Minibinder design against a Cytophagales GNAT family N-acetyltransferase

The starting design is a 63-residue minibinder that rests a loop, its strands and its second helix against a GNAT family N-acetyltransferase from Cytophagales.

Target sequence: MSPFSYTCYMIRPYHPDDLEPLCLVFRQNTPLYFADHEETDLIDYLNRRENPQFVYVDKGRVLGTAGYYIRANETWGGLAWVFVAPDCQQQGVGRQLVAHCLAEIRRYPAMARIDVRTSQHADVFFAKFGFVQVDFKPDFWAPGIHLCHMELPAERIAGH

Starting binder sequence: MKKLIEELKIEIDEDGKIEWDNEKGRPIYFFKSKEEFKEFLKEKGSRYFSKEDVKELLKELDK

In silico complex, binder last:
Amino acid sequence: MSPFSYTCYMIRPYHPDDLEPLCLVFRQNTPLYFADHEETDLIDYLNRRENPQFVYVDKGRVLGTAGYYIRANETWGGLAWVFVAPDCQQQGVGRQLVAHCLAEIRRYPAMARIDVRTSQHADVFFAKFGFVQVDFKPDFWAPGIHLCHMELPAERIAGH
Amino acid sequence: MKKLIEELKIEIDEDGKIEWDNEKGRPIYFFKSKEEFKEFLKEKGSRYFSKEDVKELLKELDK
């Protein structure tokens, strides 16, 4: 038995104590993935606690976050505020967070539309889940940071 | 006025609950009442909308 081959990590709901650690991770994702001014939007969003948000914690460090929303008709949902510490991007942190959120969205039996609004720098990551681009807007978030609006095709929403 | 709400992707249901698709940012916003949305607009509205649009939204929500 190898006691050092086991890695202990946890995906859990966001708590207000996570705000400062998440702001630090967010800043590490600027300006490449997010605009600097979006930090205020993140803080407002997290303080409102209106939509589910989760954090990935390993050895007491918050490594990343992902959340989702469900529209009132429960036929349309989407991913929101997905980001990870850059030094952890090859460890599957983002993949596990997104998979967690998608599993929760799929619990809605009438769900017909799942989207994400991301940048041209993360489109390949979301494509691994089956998202396909449905819109593109240059310089949408900031100069040099474009909107890549992606949706999961209907056949990938239903039936597991 | 109803036209402005539609152009800004704001939906108000018959109970006064608001769902706002912030196309210029992230994420979709939900408000439990017109009063909650009015408080948001007064505090942070100019971050997301023009001053003219905030004024018109507040006027419409008072109806």

From the binder's loop, Arg26 lies against target Phe34, Trp81 and Trp141 and forms a salt bridge with Glu38. Binder Tyr29, Phe30 and Phe31, on the third strand, gather around target Arg48. The binder's Glu11, Glu19 and Asp21 pair with target Arg71 or Arg117, while its second helix presents Lys44, Arg47 and Tyr48 to the acidic target helix bearing Asp41 and Asp44.

Every structure and every shift in binding described here is a computed prediction, untested by experiment. Each design is made from, and compared with, the best so far, called the incumbent.

Design 1. N22S with K44R leaves the calculation essentially unmoved. Binder loop position 22 only grazes target Arg117 as either residue. Binder Arg44 keeps the lysine's salt bridge to target Asp44 and also reaches Asp41, but binder Arg26 loses its hydrogen bond to the backbone of target Arg117. Gain and loss may cancel, and the start remains the incumbent.

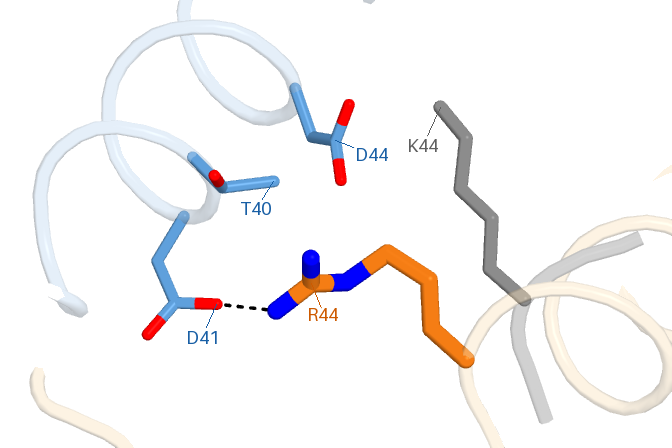
K44R beside target Thr40, Asp41 and Asp44, with the old side chain gray, the new one orange and target residues blue. These views use one predicted model apiece and draw its polar contacts as dashes; the description keeps to bonds found in a majority of the models.

Design 2. E23P with I28V comes out about level and is not kept. In the binder's loop, Pro23 retains a faint contact with target Phe140 and drops one with Arg117. Binder Val28 preserves the backbone hydrogen bond to target Asn51 and lies against Arg71 as well as Tyr69, so the smaller branched side chain appears adequate.

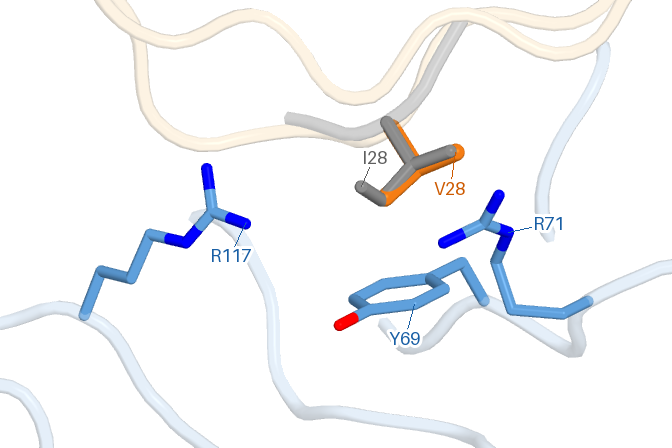
I28V with target Tyr69, Arg71 and Arg117.

Design 3. R26I with F30W is disfavored by the calculation. The binder can no longer be placed reliably, so there are no new contacts to read. Isoleucine cannot reproduce binder Arg26's salt bridge to target Glu38, and tryptophan may be too bulky beside target Asn51 and Arg71. Either replacement could be responsible.

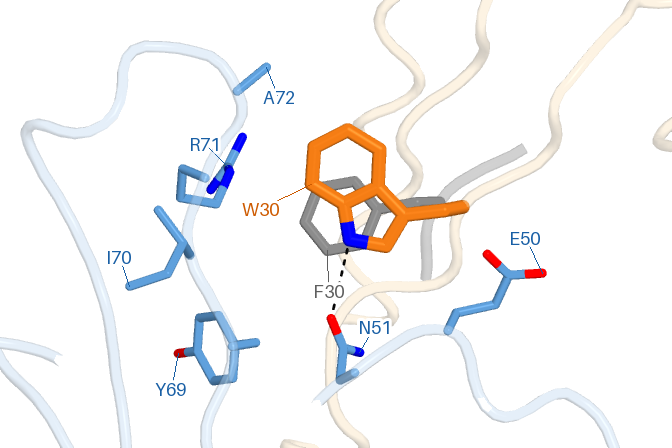
F30W among target Glu50, Asn51, Tyr69, Ile70, Arg71 and Ala72.

Design 4. D21E is neither favored nor disfavored. The longer acid in the binder's loop still pairs with target Arg117, adds a salt bridge to Arg71 and touches Trp76. Binder Gly25 also gains a backbone hydrogen bond to target Arg117. The contacts do not explain why these additions bring no advantage, and Asp21 stays.

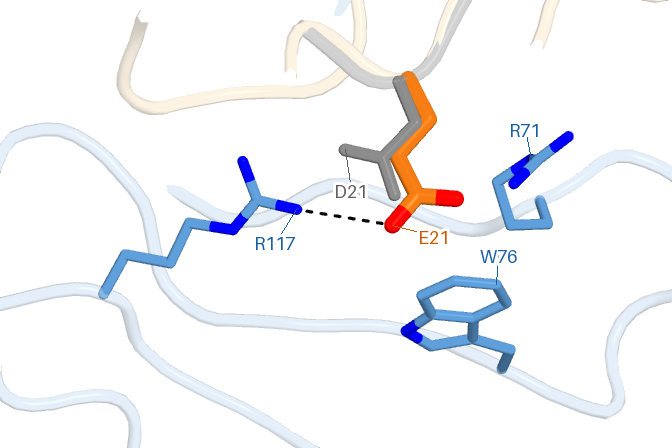
D21E with target Arg71, Trp76 and Arg117.

Design 5. E19F makes no appreciable difference and is set aside. On the binder's second strand, phenylalanine gives up the salt bridge to target Arg71 but still rests against it, as aromatic rings often do with arginine. Packing elsewhere shows both gains and losses.

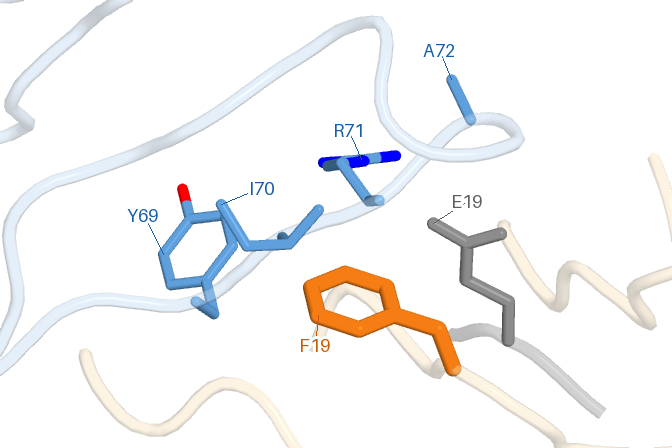
E19F near target Tyr69, Ile70, Arg71 and Ala72.

Design 6. E19L is disfavored, and no dependable binding arrangement emerges. Losing the charge pairing with target Arg71 cannot be the whole reason, since phenylalanine is tolerated. Perhaps the arginine's flat, positive group accepts an acid or an aromatic face, and leucine offers neither.

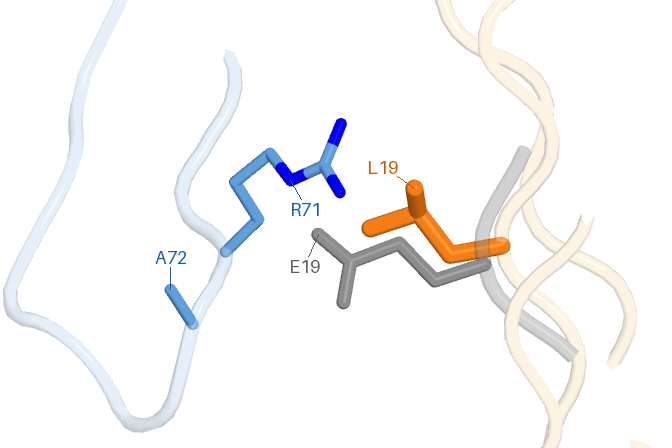
E19L beside target Arg71 and Ala72.

Design 7. E36D is strongly favored by the calculation and becomes the incumbent. On the binder's second helix, Glu36 sits near the like charge of target Glu50 with no compensating partner. The shorter Asp36 remains near Glu50 but forms a salt bridge with target Arg48. This pairing probably drives the gain, even though binder Glu11 and Phe30 lose contact with target Arg71.

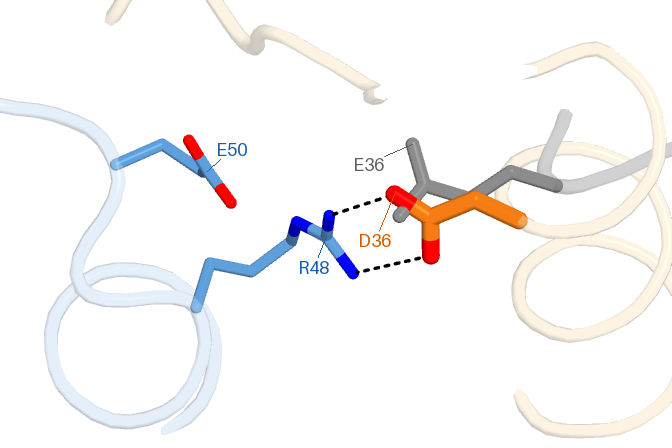
E36D with target Arg48 and Glu50.

Design 8. Y29F with K44R is favored, and both join Asp36 in the incumbent. Without its hydroxyl, the binder's ring at 29 meets target Tyr45 as well as Arg48. Binder Arg44 maintains the pairing with target Asp44, and binder Asn22 gains a backbone hydrogen bond to target Arg117. The added aromatic packing is a plausible cause, but neither replacement is tested alone.

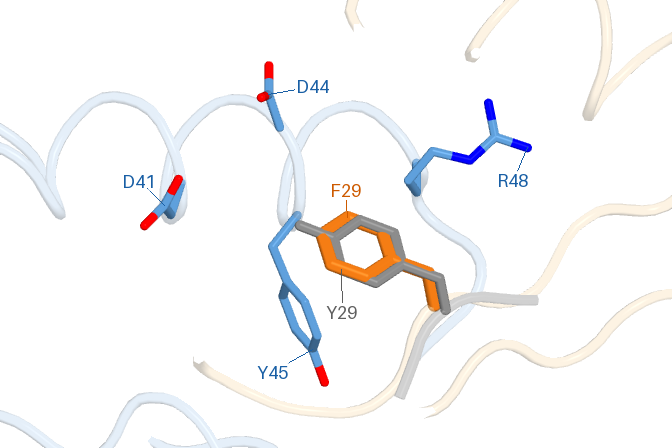
Y29F among target Asp41, Asp44, Tyr45 and Arg48.

Design 9. F30Y with R47K is disfavored. Binder Tyr30 keeps its packing against target Glu50 and Asn51 and adds a hydrogen bond to the Ile70 backbone. Binder Lys47 loses arginine's hydrogen bond to the target His37 backbone, yet bonds to Thr40 and pairs with Asp44 as well as Asp41. The contacts give no clear reason for the decline.

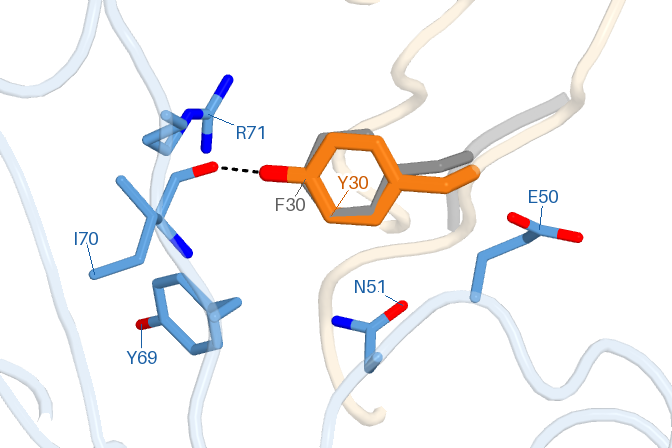
F30Y with target Glu50, Asn51, Tyr69, Ile70 and Arg71.

Design 10. D21S with R47S is heavily disfavored. Binder Ser21 forfeits the salt bridges to target Arg71 and Arg117. Binder Ser47 makes no lasting contact where arginine reaches target His37, Thr40 and Asp41. Removing complementary charges at separate patches likely explains the drop, though the share of each is unknown.

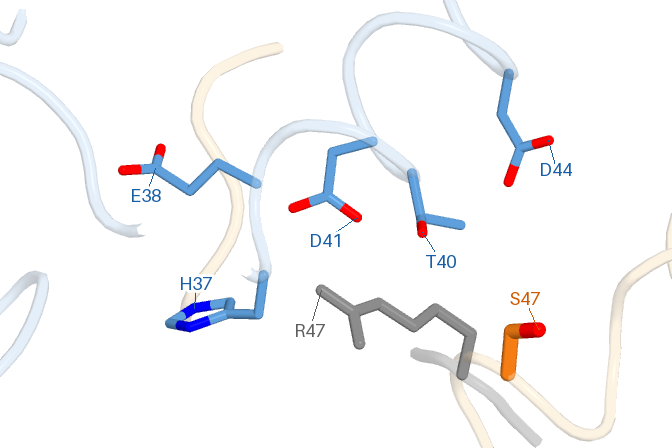
R47S opposite target His37, Glu38, Thr40, Asp41 and Asp44.

Design 11. R26Y, I28P and Y48F together are strongly disfavored, leaving the binder's position uncertain. Tyr26 lacks the charge that suits target Glu38. Pro28 restricts the backbone where the binder hydrogen-bonds to target Asn51, and Phe48 lacks the hydroxyl that bonds to target Asp41 and Asp44. Any of these could contribute.

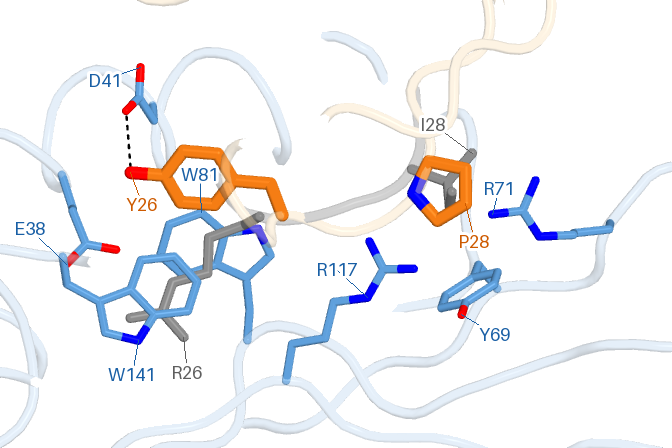
R26Y and I28P with target Glu38, Asp41, Tyr69, Arg71, Trp81, Arg117 and Trp141.

Design 12. E23P alone is disfavored by the calculation. Binder Glu23 only brushes target Arg117 and Phe140, and proline retains just the Phe140 contact. However, the neighboring binder Asn22 loses its backbone hydrogen bond to target Arg117, which suggests an effect on loop shape. Given the level result in design 2, the cost seems to depend on the surrounding sequence.

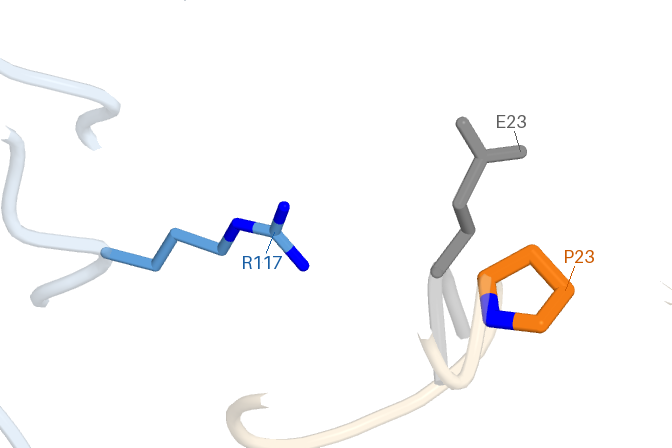
E23P near target Arg117.

Design 13. I5P, P27A and F30N are disfavored by a wide margin, and yield no trustworthy model of the complex. Binder Ile5 has no persistent target contact, but proline could disrupt the first helix. Ala27 removes a ring that lies against target Tyr69 and Arg117, and Asn30 removes one against Glu50 and Asn51. Folding and interface effects cannot be separated here.

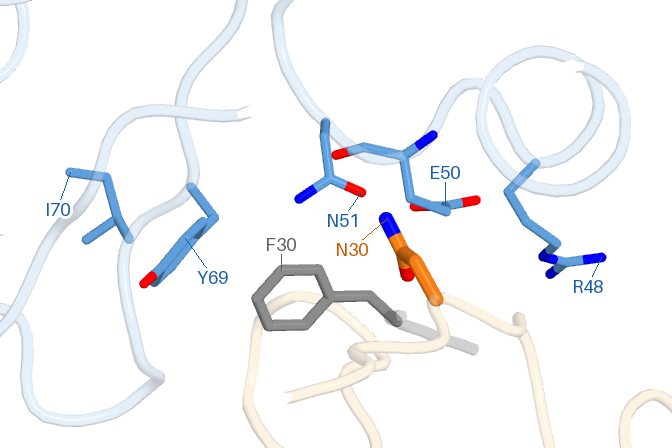
F30N, overlaid on the earlier design's pose, with target Arg48, Glu50, Asn51, Tyr69 and Ile70.

Design 14. E7D, E23P and P27A are favored, and all three enter the incumbent. Binder position 7 stays out of the interface, and Pro23 only skims target Phe140. Binder Ala27 meets target Tyr45 in place of proline's Tyr69 and Arg117. Binder Arg26 shifts its hydrogen bond from the backbone of target Arg117 to that of Tyr33, binder Gly25 bonds to Arg117, and binder Phe30 regains target Arg71. Since E23P alone is disfavored, Ala27 may let the loop resettle, but its contribution is not isolated.

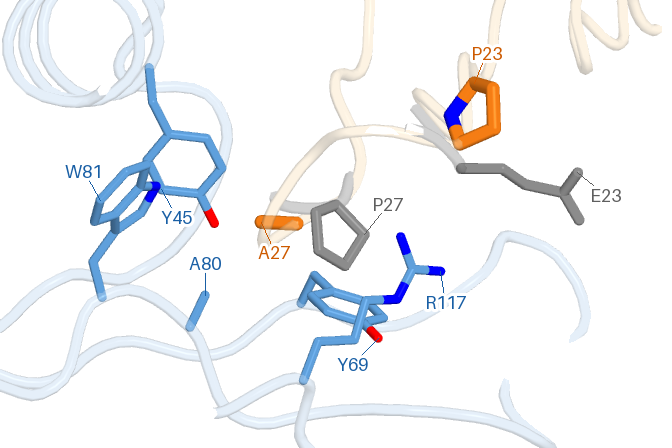
P27A and E23P with target Tyr45, Tyr69, Ala80, Trp81 and Arg117.

Design 15. F30L with F40M is strongly disfavored. Binder Phe30 lies against target Asn51, Tyr69 and Arg71 and makes a backbone hydrogen bond to Arg48, whereas leucine keeps only Asn51. On the binder's second helix, Met40 loses phenylalanine's contact with target Arg48. Flat rings seem to cover these surfaces better, although the two effects are confounded.

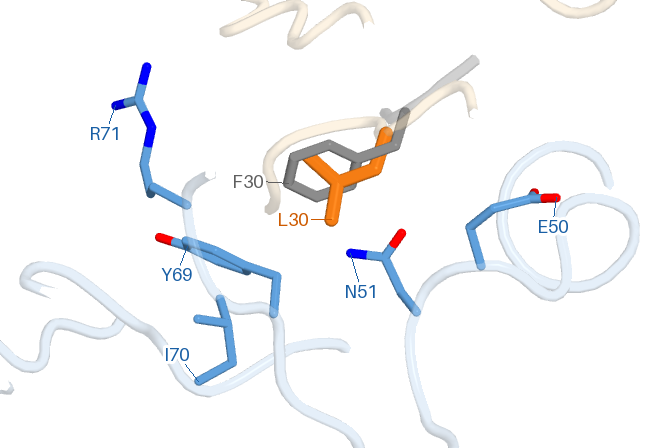
F30L among target Glu50, Asn51, Tyr69, Ile70 and Arg71.

Design 16. R26A with Y48F is sharply disfavored, with no reliable placement of the binder. Alanine has neither the reach for target Phe34, Trp81 and Trp141 nor the charge for Glu38. Binder Phe48 again lacks the hydroxyl for the target's aspartates. One loss or both may underlie the result.

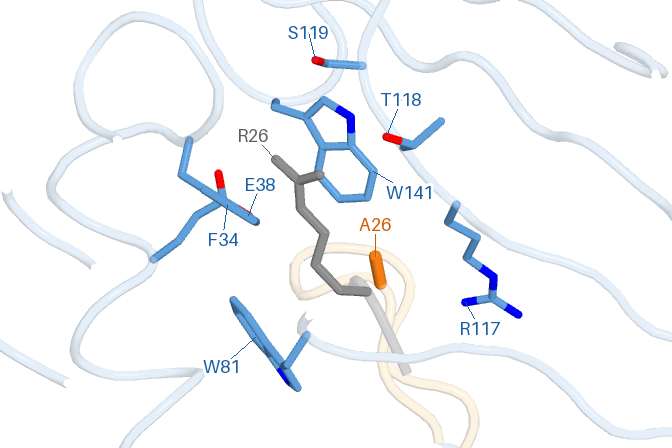
R26A, overlaid on the earlier design's pose, with target Phe34, Glu38, Trp81, Arg117, Thr118, Ser119 and Trp141.

Design 17. D21E with R44S is strongly disfavored by the calculation. Binder Glu21 preserves the salt bridges to target Arg71 and Arg117, but binder Ser44 scarcely reaches target Asp44, the arginine's former partner. Binder Arg47 turns to Asp44, abandoning target His37 and Asp41. D21E alone is neutral in design 4, albeit on an earlier background, so R44S is the likelier cause.

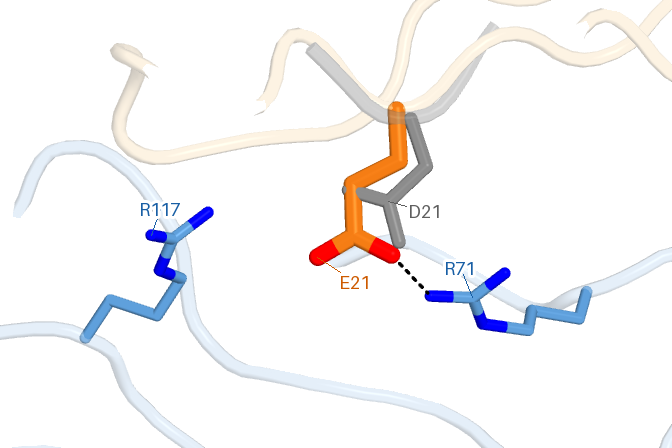
D21E beside target Arg71 and Arg117.

Design 14 is the best overall and is strongly favored over the start, with a confidently predicted interface. It carries E7D, E23P, P27A, Y29F, E36D and K44R.

Final binder sequence: MKKLIEDLKIEIDEDGKIEWDNPKGRAIFFFKSKEDFKEFLKERGSRYFSKEDVKELLKELDK

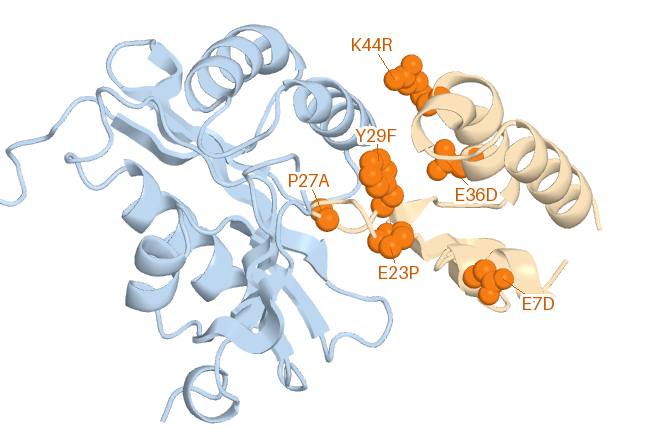
The whole final complex, with the target pale blue, the binder pale orange and side chains that differ from the start as orange spheres.

The predictions favor a binder that surrounds target Arg48 with a short acid at position 36 and aromatic rings at 29, 31 and 40. Aspartate at 36 is the only gain traced to a single replacement. They also favor arginine at binder 26, between the target's aromatic cluster and Glu38, and phenylalanine at binder 30, against target Asn51, Tyr69 and Arg71. The target's acidic helix is best matched by binder Arg44, Arg47 and Tyr48, while target Arg71 and Arg117 suit acids at binder 19 and 21, with phenylalanine tolerated at 19.

The predictions argue against leucine at 19, serine in place of the charged interface residues, and replacing Arg26 or Phe30, although most of that evidence comes from combined replacements. Loop prolines are best judged together with their neighbors, and added contacts alone do not ensure stronger predicted binding.